User: The target is a MoaD/ThiS family protein from Planctomycetales.

Target sequence: MRLSFAGITIVDSVNDPAMATTFQIPKILRQYCQGQWELRLEGATVRDLLVRLNQEHPGLYRCLCDETGAVRRHINLFVNDDFLFNRQGLDTRIEAGDVVSVFQAVSGG

Starting binder: PNPLVEVLKQLIMILLNYLRKKKKKGEPPTPEDKEYLAAAKELEKLIAEVEAAGTADDPANQKKLKKFLRILMSFYLRYGDPDDNQ

Predicted structure:
Amino acid sequence: MRLSFAGITIVDSVNDPAMATTFQIPKILRQYCQGQWELRLEGATVRDLLVRLNQEHPGLYRCLCDETGAVRRHINLFVNDDFLFNRQGLDTRIEAGDVVSVFQAVSGG
Amino acid sequence: PNPLVEVLKQLIMILLNYLRKKKKKGEPPTPEDKEYLAAAKELEKLIAEVEAAGTADDPANQKKLKKFLRILMSFYLRYGDPDDNQ
């Protein structure tokens, strides 16, 4: 939804479904988000998505990120099919149609 | 080690464990199961080739590996079993 007021067009990305991004959750983590396997999160970067995740599903956030806000070593995040470390890390920009997905590596190797 | 190859190897392992558990339960593989298994077998051949040649990081090989990543992540997101402990 777009609002124009006094000849000024203001776009609020918080309520714009086109800015919401699919965040895919593997079964091993669904207990932390009421059994949902996908979440719709808003944000211009991966960091923004994770801030929103922490607000809406703090238990899931703690599974993915440590106390410093860094992604835990055994967690792999992808924007589509790209690792974040091949992009700009948490500052990787999110574009329309992007899907963020999670792979939890097997501990111990 | 190439990080994409390592993730793909783990995804193959998860798929093979899933299929082994179905066999123990007496459940026949579905057509979808067979498609994932065929993709995993092709992927194993590609991994062997790129590791032997040391070419996993080549852009053409990365593109092929990412195609398999999309396929096996689709499996993992739908069927990854939290009770497996791997």
């Amino acid at each position: 939804m777009r609002l124009s007021f006094a000849g000024i067009t203001i776009v609020d990305s918080v309520n714009d479904p086109a800015m919401a991004t699919t965040f895919q959750i593997p079964k091993i983590l669904r207990q932390y988000c009421q059994g949902q396997w996908e979440l719709r999160l808003e944000g211009a970067t991966v960091r923004d998505l994770l801030v929103r995740l922490n607000q809406e599903h703090p238990g899931l956030y703690r599974c993915l990120c440590d106390e410093t806000g860094a992604v835990r070593r055994h967690i792999n995040l992808f924007v589509n099919d790209d690792f974040l470390f091949n992009r700009q890390g948490l500052d990787t920009r999110i574009e329309a149609g992007d899907v963020v997905s999670v792979f939890q590596a097997v501990s111990g190797g | 080690p190439n990080p994409l190859v390592e993730v793909l190897k783990q995804l193959i392992m998860i798929l093979l464990n899933y299929l082994r558990k179905k066999k123990k339960k007496g459940e026949p593989p579905t057509p979808e199961d067979k498609e994932y298994l065929a993709a995993a077998k092709e992927l194993e051949k590609l991994i062997a080739e790129v590791e032997a040649a040391g070419t996993a990081d080549d852009p053409a090989n990365q593109k092929k590996l990412k195609k398999f990543l999309r396929i096996l992540m689709s499996f993992y997101l739908r069927y990854g079993d939290p009770d497996d402990n791997q």

Advisor: All structures and binding effects here are model predictions, and experiments might show something different.

User: Does Y76Q reduce how well the binder holds onto the target?

Advisor: Yes, the predicted hold is greatly reduced. Tyr76, in the binder's third helix, packs against target Pro26 and Phe103 and hydrogen bonds to the Gln104 backbone. With glutamine, no reliable pose emerges, which suggests that the aromatic ring helps anchor the binder.

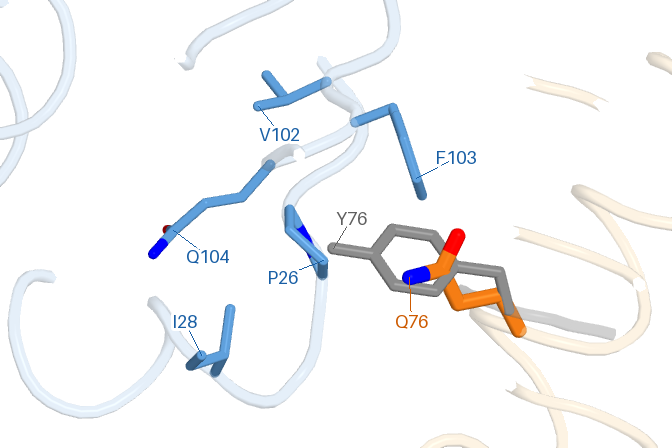
Y76Q overlaid on the earlier pose near target Pro26, Phe103 and Gln104, with the old side chain gray, the new one orange and target residues blue. The close-ups each come from a single predicted structure, whose polar contacts are dashed; a bond that most other predictions lack is treated as absent in the text.

User: Would the L69F variant be expected to bind less well than the starting design?

Advisor: No, better binding is predicted, so L69F is kept. This third-helix position still meets target Phe78 and Asp81, and binder Val7 now reaches Phe78 too. The larger ring probably fills out this hydrophobic patch.

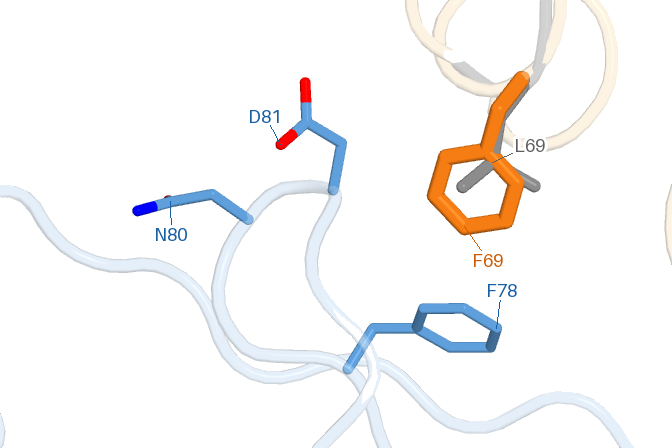
L69F beside target Phe78, Asn80 and Asp81.

User: With P3V, is binding tightened or loosened?

Advisor: Greatly loosened, by the look of the prediction. Pro3, early in the binder's first helix, rests on target Phe83 and Phe85, whereas valine reaches only Phe83. Binder Arg78 also loses target Trp37. Proline's compact ring may fit these aromatics especially well.

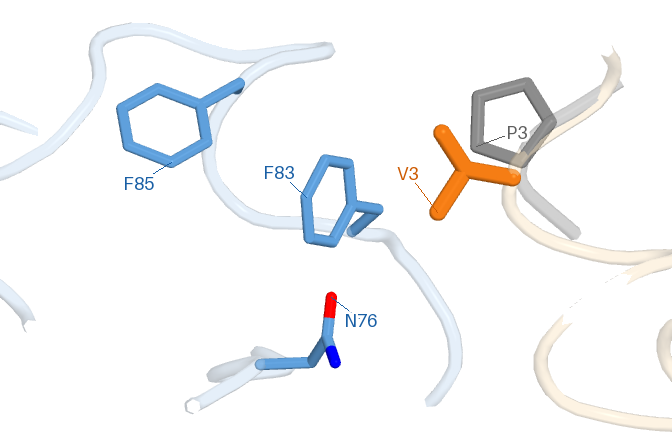
P3V near target Phe83 and Phe85.

User: Does L11V together with Y76M make this a better binder?

Advisor: No, a far worse one is predicted, with no dependable pose. Binder Leu11, in the first helix, and Tyr76 both lie against target Phe103. Losing the tyrosine again is a plausible cause, but the two substitutions cannot be separated here.

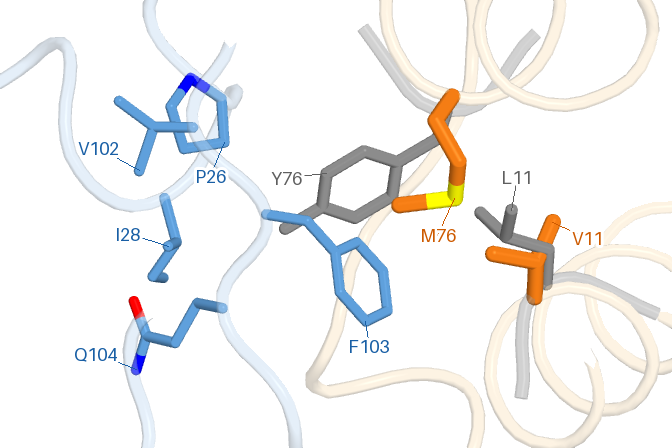
Y76M and L11V with target Pro26, Phe103 and Gln104.

User: Does the I14M variant lose affinity?

Advisor: No, predicted affinity is about the same, and Ile14 stays. In the first helix, isoleucine touches target Phe103 and Val106, while methionine keeps only Phe103. The Val106 contact seems dispensable here.

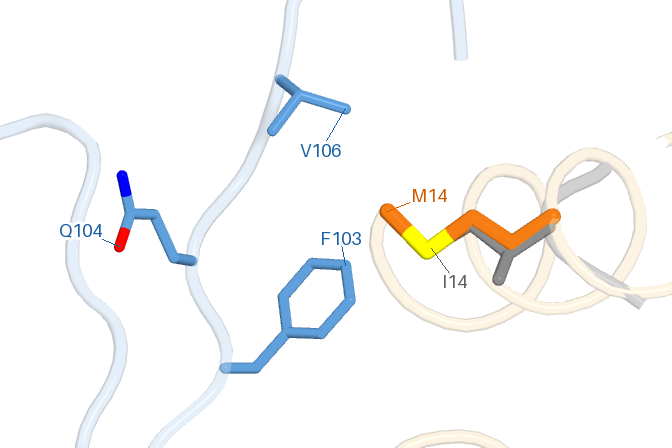
I14M near target Phe103 and Val106.

User: Do P82N and N85L reduce the binder's hold?

Advisor: No, the modelled hold becomes firmer, and both are carried forward. In the binder's tail, Asn82 only grazes the target where proline packed on Ile28, but Leu85 settles against target Val106, which asparagine merely brushed. Binder Gln10 and Met13 also gain packing on Val106, and Lys66 adds a salt bridge to target Asp81. Covering Val106 may help, though neither substitution can be credited alone.

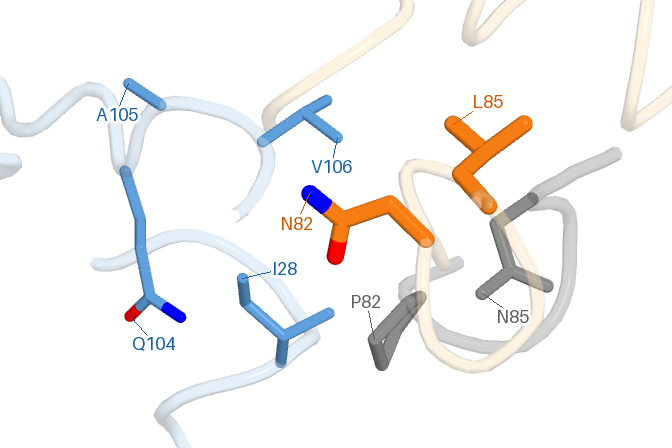
P82N and N85L with target Ile28, Gln104, Ala105 and Val106.

User: Would the L4E variant be expected to bind less well than the best design so far?

Advisor: Yes, weaker binding is predicted. Glutamate in the first helix keeps leucine's contact with target Phe83 and adds a hydrogen bond to target Asn86. However, binder Val7 loses Phe78 and Gln10 loses its packing on Val106. A charged group probably suits this aromatic surface poorly.

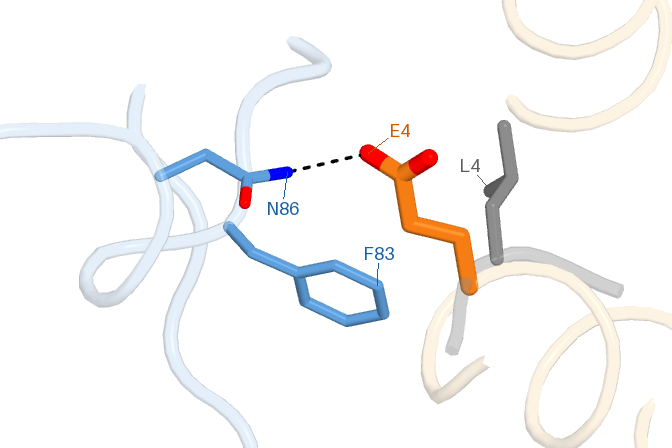
L4E beside target Phe83 and Asn86.

User: With Y79F and L85H, is binding tightened or loosened?

Advisor: Loosened, according to the model. Binder Tyr79, in the third helix, only skims target Lys27, and phenylalanine makes no lasting contact. Histidine gives up Leu85's packing on target Val106, and the gains at binder Gln10, Met13 and Lys66 disappear. This fits a role for leucine, although Y79F may contribute.

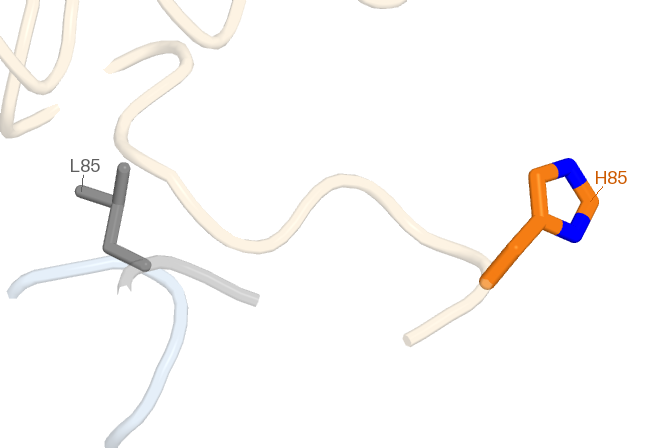
L85H with the old binder overlaid on the new pose, and no target residue near enough to be drawn.

User: Does L11I make this a better binder?

Advisor: Yes, it is predicted to, and it joins the best design so far. Both side chains pack on target Phe103, and binder Ile14 actually loses that contact. Isoleucine's shape may fit better, but the contacts do not explain the gain.

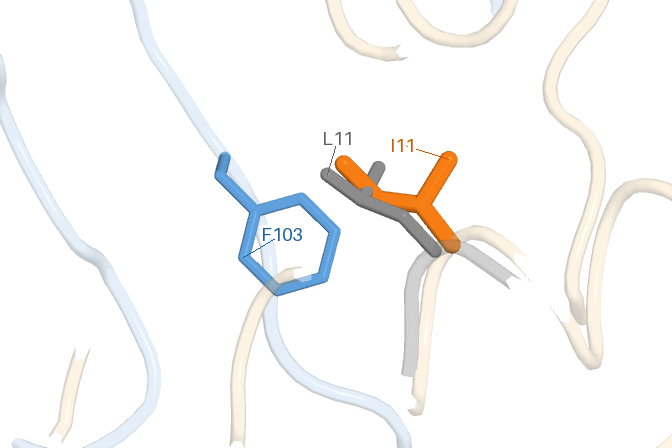
L11I against target Phe103.

User: Does the variant with P3S and K66R lose affinity?

Advisor: Yes, predicted affinity falls. Serine hardly reaches target Phe83 and misses Phe85, both of which proline covers. In the third helix, Lys66 forms salt bridges with target Asp81 and Asp82, while arginine keeps only the one to Asp82. Either loss could outweigh a new hydrogen bond from binder Asn82 to the target's Gln104 backbone.

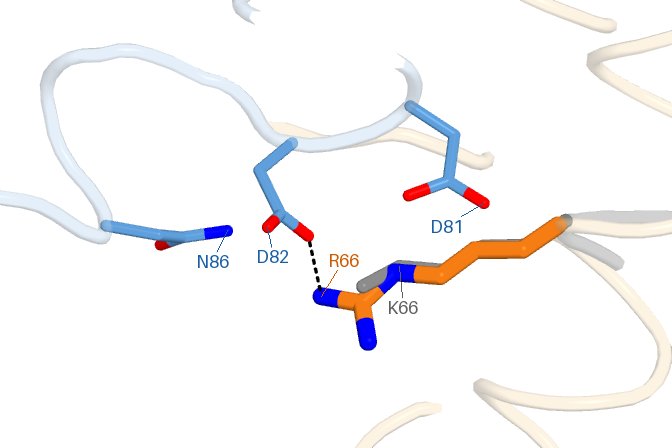
K66R near target Asp81, Asp82 and Asn86.

User: Does L77K reduce the binder's hold?

Advisor: Yes, the computed hold drops sharply. Leu77, in the third helix, packs on target Gln24 and Pro26. Lysine keeps Gln24 and a backbone hydrogen bond to Lys27, and adds hydrogen bonds with Gln24 and Arg30, but loses Pro26. Binder Ile14 and Asn82 also gain contacts, yet nonpolar cover on Pro26 seems to matter more.

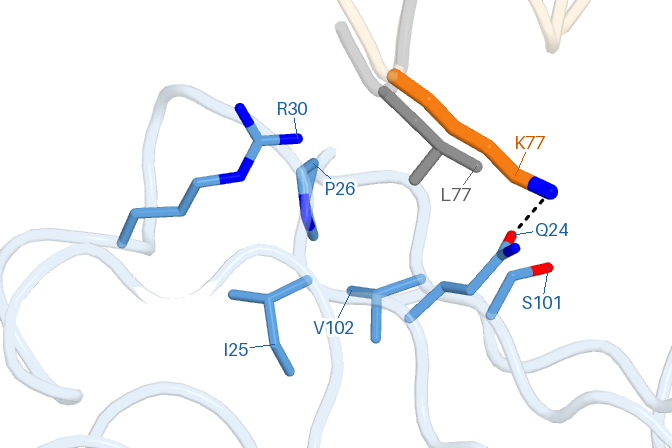
L77K with target Gln24, Pro26 and Arg30.

User: Would the variant with R70V and G80K be expected to bind less well?

Advisor: Yes, much weaker binding is predicted, and the model finds no convincing pose. Valine removes the salt bridge from third-helix Arg70 to target Asp81. Binder Gly80 sits in a loop skimming target Lys27 and Ile28, where lysine could bring crowding or charge repulsion. Either could be responsible.

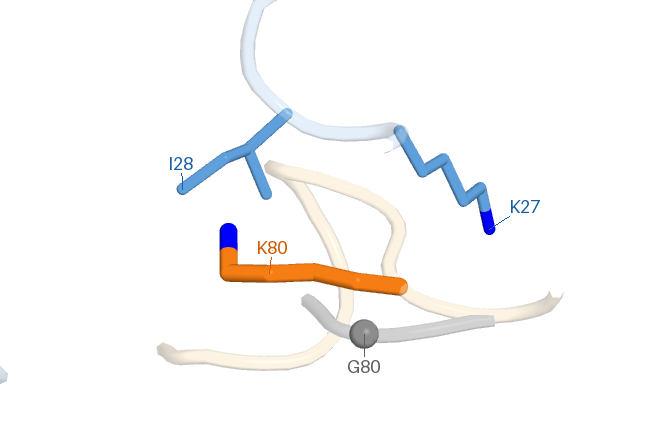
G80K overlaid on the earlier pose near target Lys27 and Ile28.

User: With F69Y and Q86N, is binding tightened or loosened?

Advisor: Loosened, going by the prediction. Tyrosine keeps phenylalanine's contacts with target Phe78 and Asp81, while the binder's last residue loses its faint touch on target Val106 and Ser107. Burying a hydroxyl might be costly, but the contacts do not settle the cause.

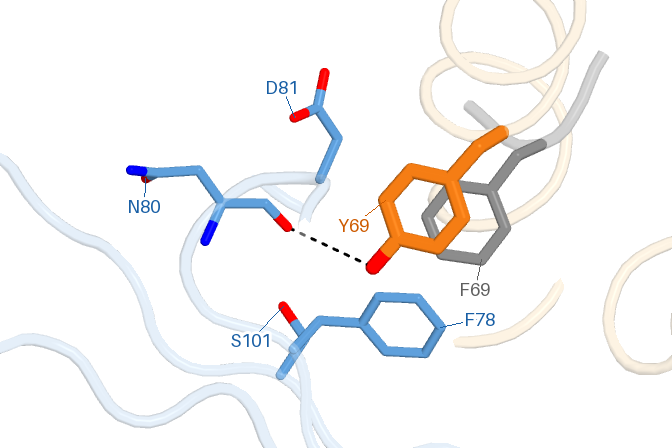
F69Y beside target Phe78, Asp81 and Ser101.

User: Does Q10L make this a better binder?

Advisor: No, a worse one is expected. Leucine in the first helix still packs on target Phe103 and Ala105, but loses glutamine's packing on Val106 and its hydrogen bond to that residue's backbone. The polar amide appears useful amid these nonpolar residues.

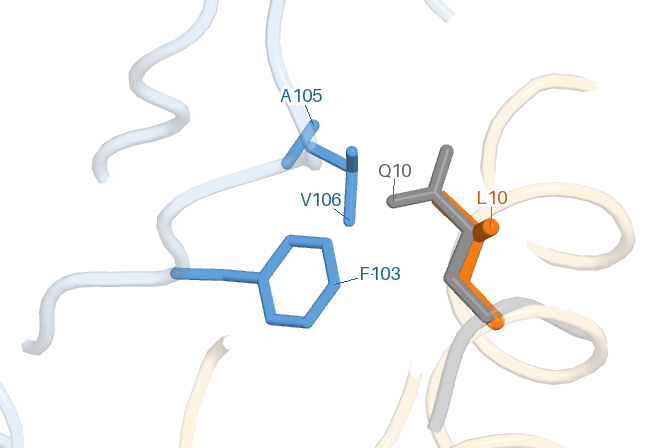
Q10L with target Phe103, Ala105 and Val106.

User: Does the I11V variant lose affinity?

Advisor: Yes, the model predicts a loss. Valine still touches target Phe103, but binder Met73 no longer does. Being one carbon shorter than isoleucine, it probably leaves the packing around that ring looser.

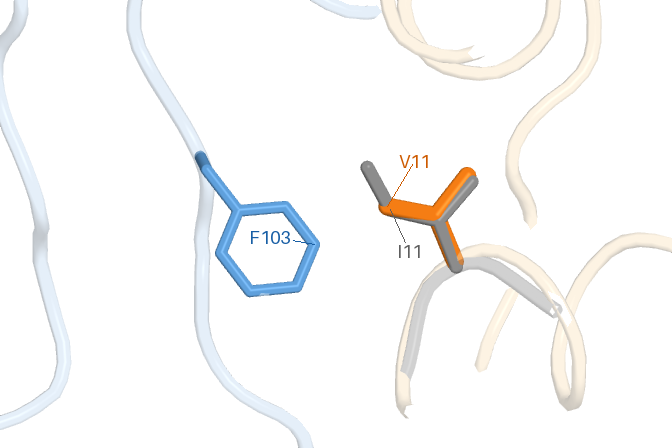
I11V against target Phe103.

User: Does D81Y reduce the binder's hold?

Advisor: Yes, the predicted hold is reduced. The binder's own Asp81, in its tail loop, scarcely touches target Ile28, while tyrosine packs on target Lys27. Removing a negative charge near that lysine may hurt, but the contacts alone do not account for it.

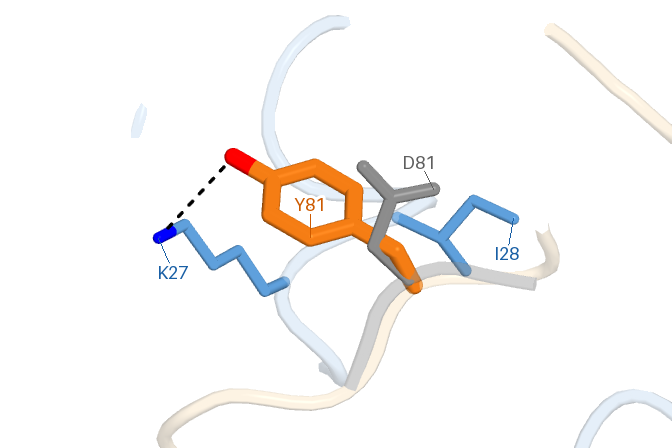
Binder D81Y near target Lys27 and Ile28.

User: Would the P29M variant be expected to bind less well?

Advisor: No, comparable binding is predicted, and Pro29 stays. Neither residue in this binder loop makes lasting contact with the target, which probably explains the indifference.

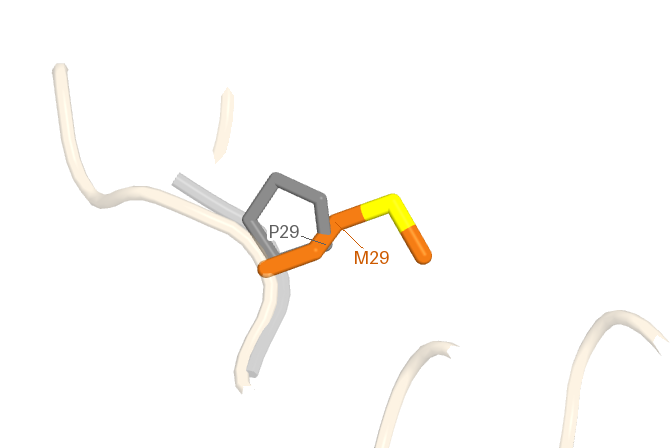
P29M, with no target residue near enough to be drawn.

User: Which design is best overall?

Advisor: The one carrying L11I, L69F, P82N and N85L. It has a confidently modelled interface and is predicted to bind far better than the start.

Its sequence: PNPLVEVLKQIIMILLNYLRKKKKKGEPPTPEDKEYLAAAKELEKLIAEVEAAGTADDPANQKKLKKFFRILMSFYLRYGDNDDLQ

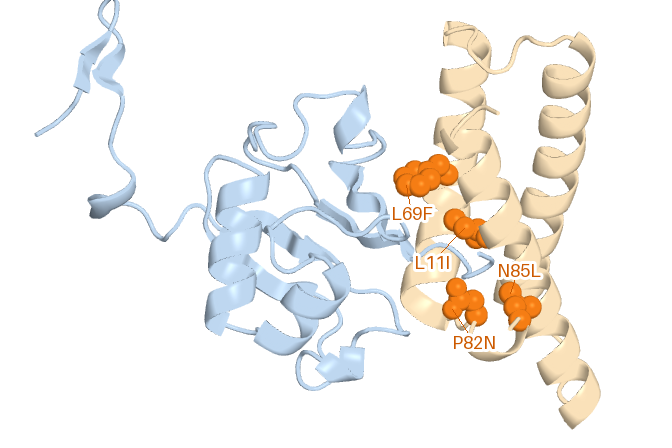
The final complex, with the target pale blue, the binder pale orange and the substituted side chains as orange spheres.

User: What does this target want from a binder?

Advisor: The predictions favor close nonpolar packing by the first and third helices. Binder Val7, Ile11, Met73 and Tyr76 surround target Phe103, with isoleucine preferred over leucine or valine at 11. Target Phe78 suits phenylalanine at 69, Phe83 and Phe85 suit the Pro3 and Leu4 pair, and Pro26 suits Tyr76 and Leu77.

Among polar contacts, they favor keeping the hydrogen bonds from binder Gln10 and Tyr76 to the target backbone, and Lys66 and Arg70 facing target Asp81 and Asp82, though those two were only changed alongside other residues. The tail's Asn82 and Leu85 are favored as a pair, but only Asn82 still packs on target Val106 in the final model.

The predictions disfavor replacing Pro3, Gln10 or Tyr76, putting charges at 4 or 77, and placing tyrosine at 81. Here, a new hydrogen bond does not appear to make up for lost hydrophobic packing.